Client: A phenylalanine on a strand stands out as the only aromatic residue at this site on the Enterococcus DeoR/GlpR transcriptional regulator.

The target sequence is: MALGLAGFSVDKVILGTTSFDKNYGHSTPNYETAEMKKSLINISRIKIVLCESSKINQRSFKQFAAPDECDYLITDSHITQEQKAELDGLRVNLLIA

The starting nanobody is: EVQLVESGGGLVQPGGSLRLSCAASGSISSIDYQAWYRQAPGKGRELVAGIDSSGKTDYADSVKGRFTISRDNAKNTLYLQMNSLRPEDTAVYYCAFIREDLPLLLDYVYWGQGTLVTVSS

This is the structural model for those sequences.
Amino acid sequence: MALGLAGFSVDKVILGTTSFDKNYGHSTPNYETAEMKKSLINISRIKIVLCESSKINQRSFKQFAAPDECDYLITDSHITQEQKAELDGLRVNLLIA
Amino acid sequence: EVQLVESGGGLVQPGGSLRLSCAASGSISSIDYQAWYRQAPGKGRELVAGIDSSGKTDYADSVKGRFTISRDNAKNTLYLQMNSLRPEDTAVYYCAFIREDLPLLLDYVYWGQGTLVTVSS
């Protein structure tokens, strides 16, 4: 998958995540899924991740994006002040839907 | 709807063993990944073991060689055999079933309520 996308570019990608951790970034359990998402991020100008608040402060096996790599993180209204603090200092634009 | 119920947690001495079970009910035919996560006090939740739809397993480095994930498809039950337990394995263990919607690039996670494992002398 990763090599198959070389030489393409897209304007925006919107993708989900299984886990986000302030030190590890976005991750998923499945290697193939992680490589596909990493490849899509690498060819995209604007990177948007949909991350339910329940997935913040959580780590799975395979990183697909570093903590500051994506431009926007969109979450839900159940995000706590403690979870917002996880995102403080990162260059990620937090949007609460 | 997927419903998950964990059992098998408890108090165990260092070096001991426990077997966790996760009974699943509901619409489980679309699940791509079944996993055990754990959350120690004051820490984030971490994936410790997973098994995909083809039966391929993977483990966190901290538990490799000590923990074994397995499942019984006839009983819709996921297991975690935990051997050579250490105090740092103390955590609430959560069963998770994950559906990956690759066309939409979305991930749906169903959680159990957790089962406490305490490893202390």

How do they meet?

Consultant: That is target F61, numbering each chain sequentially rather than by an antibody scheme. The binder's framework lies against target Q58 through F61, while CDR3 reaches target L15, G16 and the helix carrying T33, M36 and L40. All structures and binding effects here are computed predictions, not experimental measurements.

Client: What does D58A do in the binder's CDR2?

Consultant: Predicted binding is about the same, so the parent, our best design so far, stays. Alanine rests against target F61 as aspartate does, suggesting that this contact needs no carboxylate.

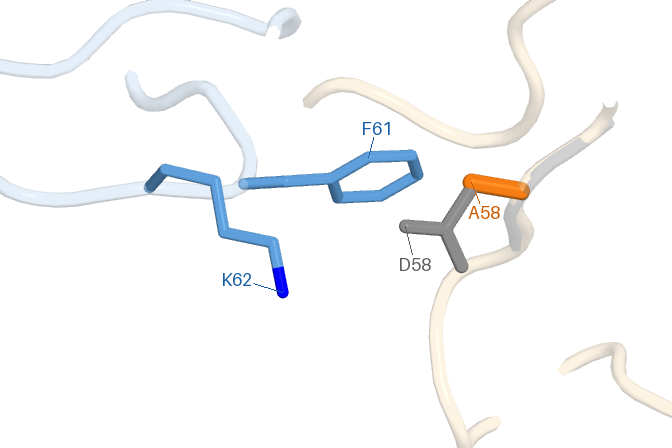
D58A is shown near target F61 and K62, with the old side chain gray, the new one orange and target residues blue. Throughout, dashed lines are the polar contacts of just the one model drawn; some don't hold up in repeat predictions, and the text doesn't count them.

Client: And Y59L, next door?

Consultant: Computed binding holds level, and the parent stays. Both tyrosine and leucine only graze target F61, so there seems little contact to lose.

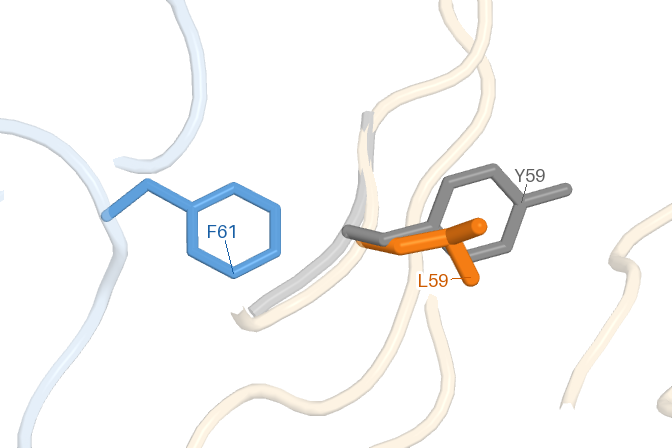
Y59L is shown beside target F61.

Client: What about L102V in CDR3?

Consultant: This variant is a comparable predicted binder and is not kept. The shorter valine still reaches target M36, preserving leucine's nonpolar contact.

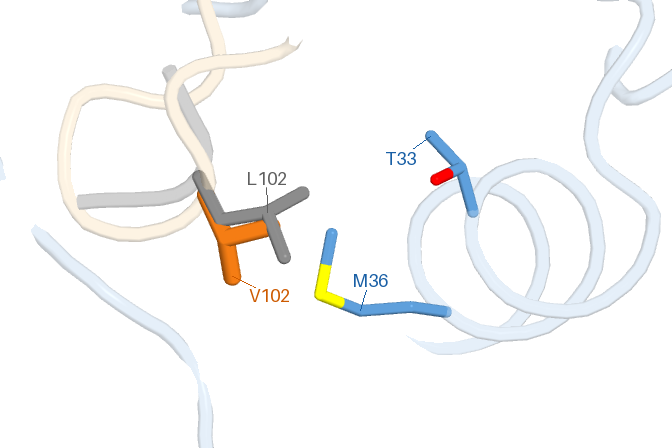
L102V is shown with target T33 and M36.

Client: How does G50R in CDR2 fare?

Consultant: Predicted binding hardly moves, so glycine stays. Where glycine barely meets target F61, arginine lies against both F61 and P29 and hydrogen-bonds to the P29 backbone. However, binder Y33 shifts from target P29 to N30, and binder I98 also loses P29, so gains and losses may cancel.

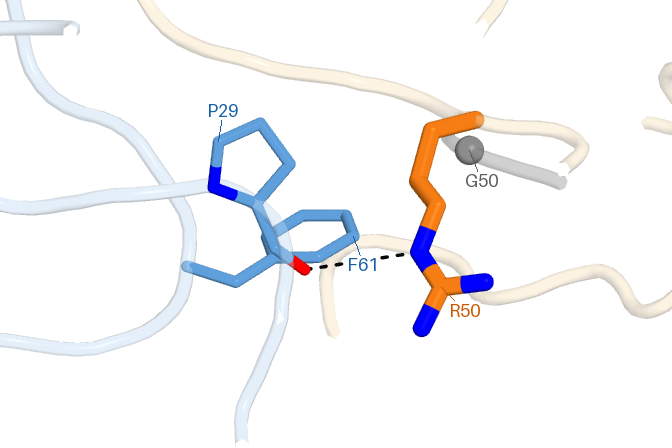
G50R is shown with target P29 and F61.

Client: What if Y33I in CDR1 comes with V109I in CDR3?

Consultant: Predicted binding is stronger, and this variant becomes the parent. Binder I33 keeps tyrosine's contact with target P29, while I109, a carbon larger than valine, reaches target T18 as well as K55. Framework R45 also gains hydrogen bonds to target Q58 and the S54 backbone. A snugger fit may explain it, though neither replacement is tested alone.

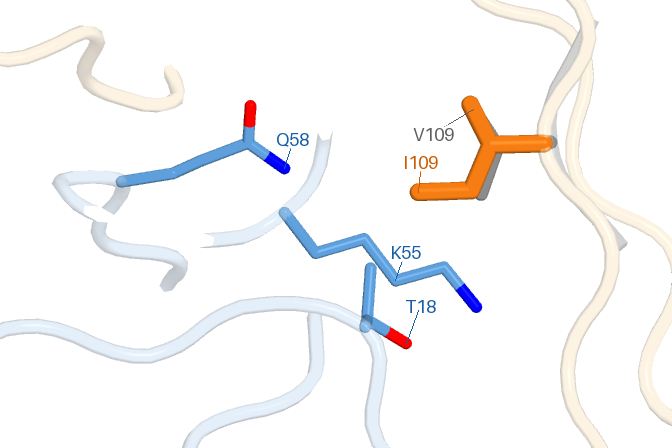
V109I is shown with target T18, K55 and Q58.

Client: And L102M, L105Q and L106M together in CDR3?

Consultant: Computed binding goes down, and none is kept. The methionines at 102 and 106 turn glancing contacts into packing on target M36 and L50, respectively. Binder Q105 retains target L15 and the backbone hydrogen bond with G16, but loses M36 and L40. A polar amide probably suits that greasy patch poorly, although the other replacements may contribute.

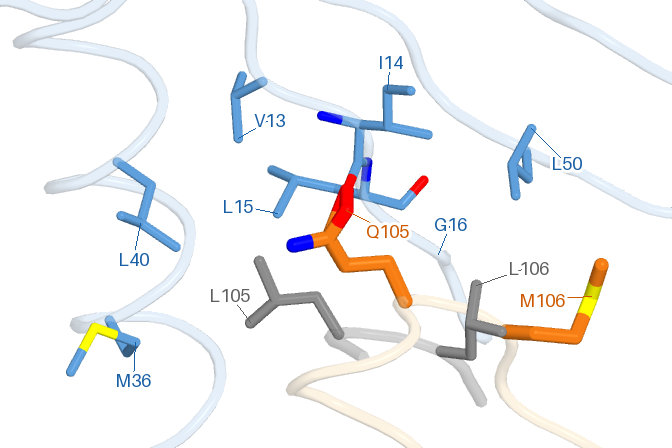
L105Q and L106M are shown with target L15, G16, M36, L40 and L50.

Client: What comes of combining G50W, Y59R and L102V?

Consultant: This is a better predicted binder, and all three enter the parent. Unlike glycine, tryptophan covers target P29, N30 and F61 and hydrogen-bonds to the P29 backbone. Binder residue 59 still only brushes F61, V102 has no steady contact, and framework A60 now meets F61. The broad indole against proline and phenylalanine rings is a plausible cause, but no variant isolates it.

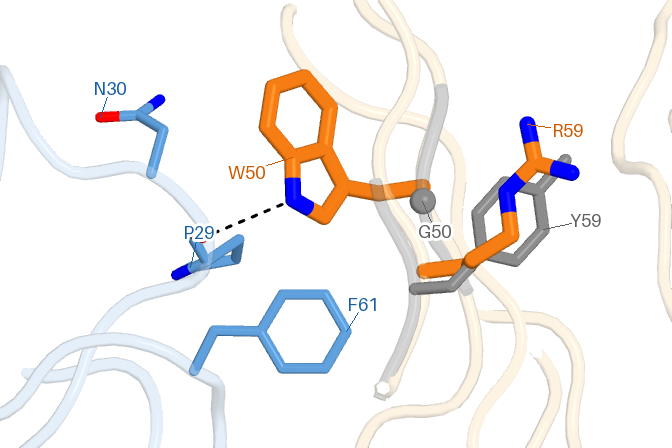
G50W and Y59R are shown with target P29, N30 and F61.

Client: How about R59T, E100L and L105F in the binder?

Consultant: Predicted binding is much the same, leaving the parent in place. In CDR3, L100 trades glutamate's hydrogen bond to target T33 for faint contacts. F105 keeps target L15 and G16 but meets I14 instead of M36 and L40, perhaps exchanging one hydrophobic contact for another. T59 remains at the fringe.

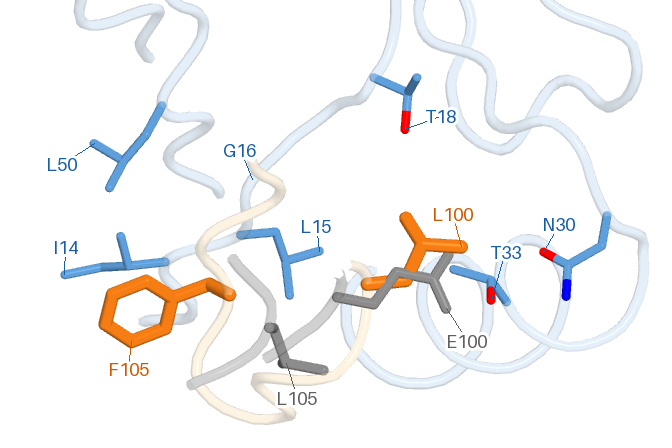
L105F and E100L are shown with target I14, L15, G16, T18, N30 and T33.

Client: And E100Y alone?

Consultant: Computed binding goes up, making this the parent. Tyrosine gives up the hydrogen bond to target T33, forms others to T28 and N30, and lies against N30 and T33. Binder I98 regains target P29, and binder D107 moves its hydrogen bonding from target T17 to T18. The ring seems to fit these small polar residues better than a flexible acid.

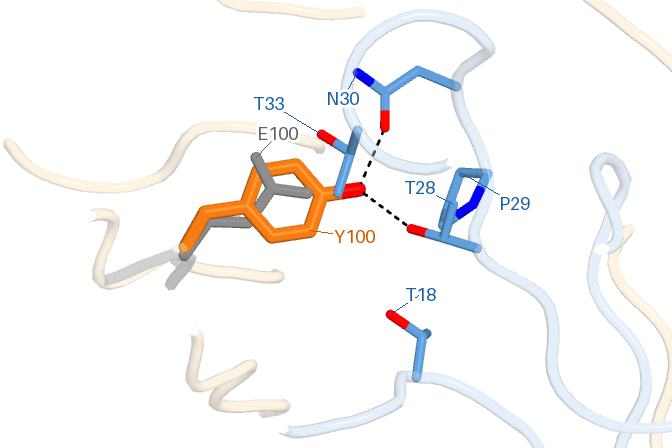
E100Y is shown with target T18, T28, P29, N30 and T33.

Client: What happens with binder R59P, Y100R and L105F?

Consultant: Predicted binding is weaker, so the parent stands. R100 hydrogen-bonds to target T28, N30 and T33 but loses tyrosine's packing on N30, and binder I98 leaves target P29. F105 keeps leucine's contacts, and P59 only skims target F61. Losing the ring at 100 may matter, or proline may strain the backbone. Added hydrogen bonds evidently guarantee nothing.

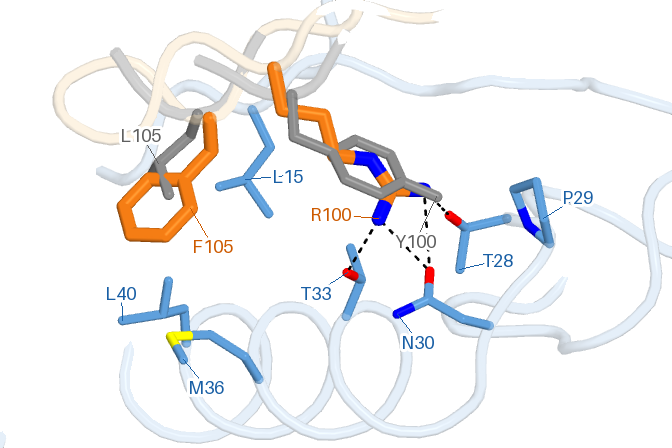
L105F and Y100R are shown with target L15, T28, N30, T33, M36 and L40.

Client: What does I109Y do?

Consultant: It gives a poorer predicted binder, and isoleucine stays. Tyrosine still touches target T18 and K55, adding hydrogen bonds to Q58 and the T18 backbone, while binder D107 trades its bond to the T18 side chain for packing. The ring may disturb that neighbour, but the contacts do not clearly explain the decline.

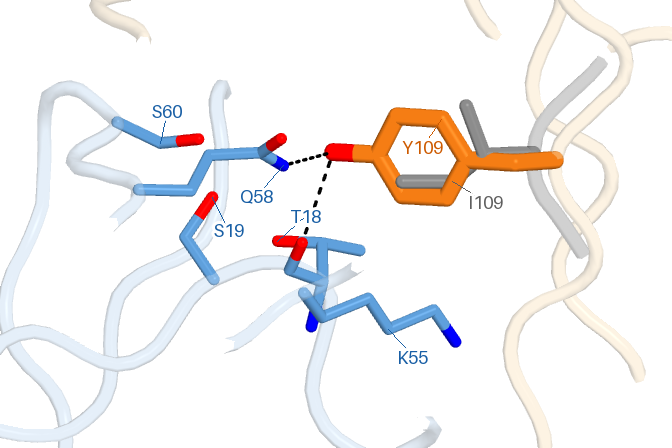
I109Y is shown with target T18, K55 and Q58.

Client: And D58I with Y100N?

Consultant: Predicted binding is far weaker, and the variant is dropped. In the parent, D58 meets target F61 and Y100 meets target T28, N30 and T33. The variant cannot be placed reliably on the target, so its contacts are unknown and neither replacement can be singled out.

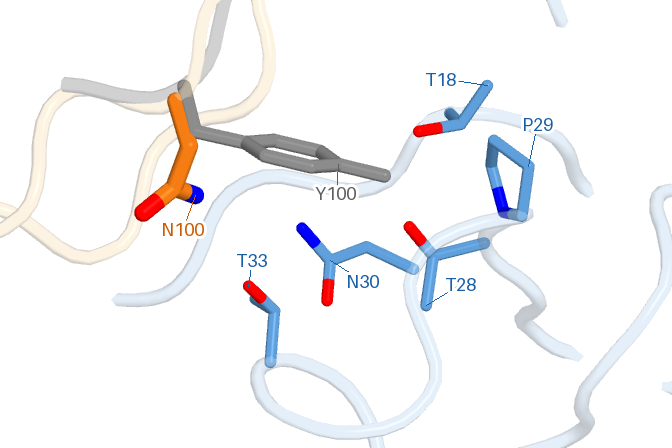
Y100N is shown with target T28, N30 and T33.

Client: What about Y100N with D107P and I109S?

Consultant: Computed binding goes down, and the parent is unchanged. N100 makes no lasting contact, and S109 loses target T18 and scarcely reaches K55. P107 touches target G16 and T17 but lacks aspartate's salt bridge to K37 and hydrogen bonds to T18. Binder L105 also loses target L15 and G16. The loop appears to rearrange, with new contacts from binder D101 and P103 failing to compensate.

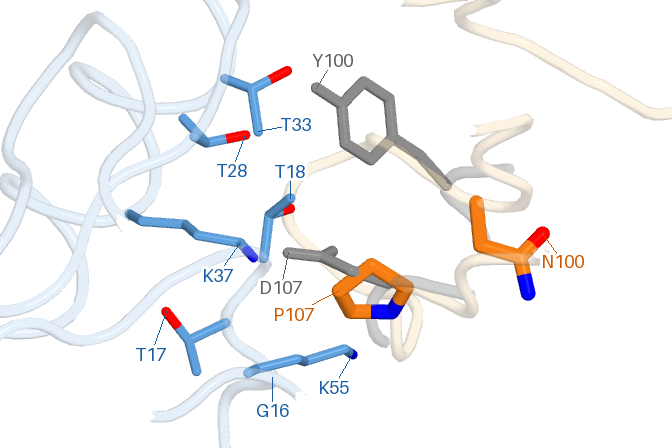
D107P and Y100N are shown with target G16, T17, T18, T28, T33 and K37.

Client: How do Y100G and L105A fare together?

Consultant: The variant is a much poorer predicted binder and is set aside. No trustworthy arrangement emerges to compare with the parent's. Removing the ring beside target N30 and T33 while trimming the leucine against target L15, M36 and L40 plausibly leaves CDR3 too little support.

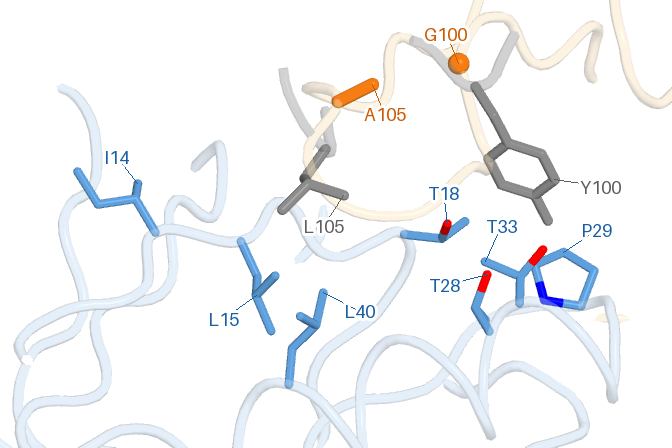
L105A and Y100G are shown with target L15, T28, T33 and L40.

Client: And Y100F?

Consultant: Predicted binding is essentially unchanged, so tyrosine stays. Phenylalanine keeps the packing on target T33 without hydrogen-bonding to T28 or N30. That suggests the aromatic ring matters more than its hydroxyl.

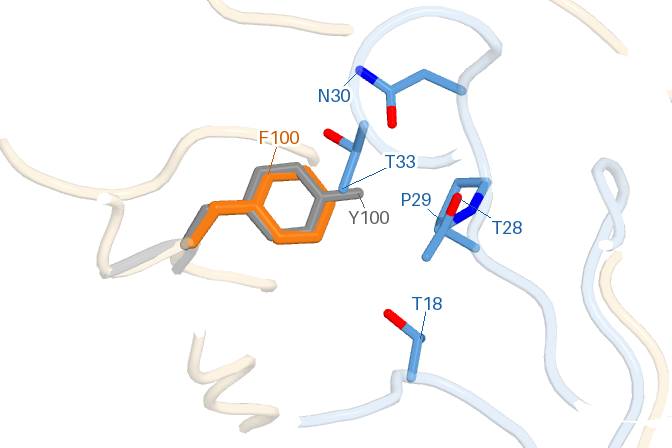
Y100F is shown with target T28, N30 and T33.

Client: What does R59Y do in the binder?

Consultant: Computed binding stays about level, and the parent keeps arginine. Restoring the original tyrosine leaves the same marginal contact with target F61, consistent with a position that contributes little.

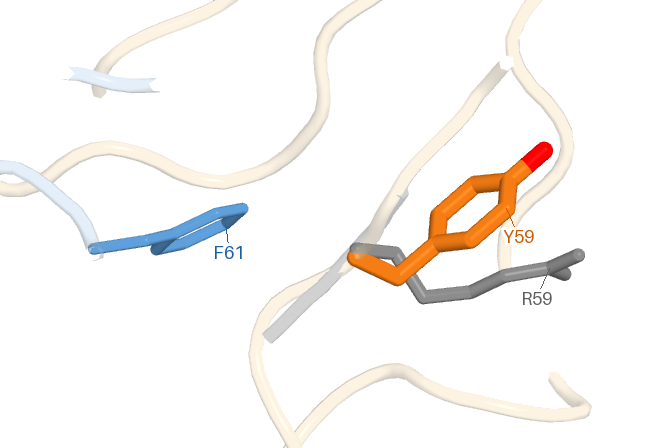
R59Y is shown beside target F61.

Client: Which design comes out best overall?

Consultant: The one carrying Y33I, G50W, Y59R, E100Y, L102V and V109I. It is a far better predicted binder than the start, with a confidently modelled interface.

Its sequence is: EVQLVESGGGLVQPGGSLRLSCAASGSISSIDIQAWYRQAPGKGRELVAWIDSSGKTDRADSVKGRFTISRDNAKNTLYLQMNSLRPEDTAVYYCAFIRYDVPLLLDYIYWGQGTLVTVSS

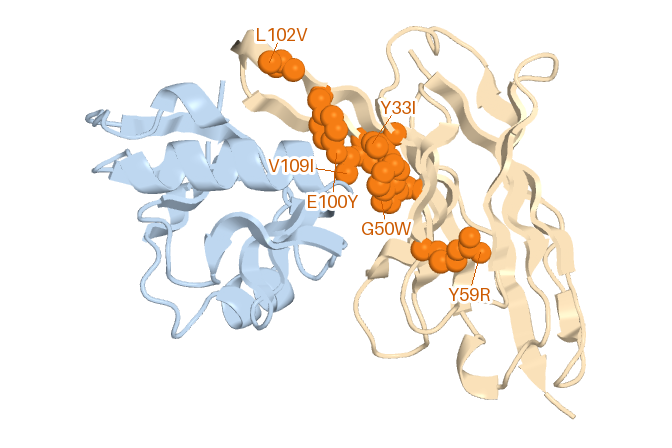
The final complex is shown with the target pale blue, the binder pale orange and side chains that differ from the start as orange spheres.

Client: So what does this target want from a binder?

Consultant: The predictions favor an aromatic ring at binder position 100, against target T33, the only gain traced to a single replacement. In combinations, they favor tryptophan at 50 over target P29 and F61, isoleucine at 33 beside target P29, and isoleucine at 109 against target T18 and K55.

They also suggest keeping a large hydrophobic residue at binder 105 for the patch around target L15, and aspartate at 107 for target K37 and T18. Framework Y37, R45, L47 and W111 hold the target's Q58 to F61 stretch, though no variant tests them. Binder positions 59 and 102 tolerate some variety.

The predictions disfavor tyrosine at 109, along with combinations that remove the ring at 100 while shrinking 105, replacing the acid at 107 or putting isoleucine at 58. Glutamine at 105 and proline at 59 also deserve caution. Overall, they favor well-fitted packing over extra hydrogen bonds.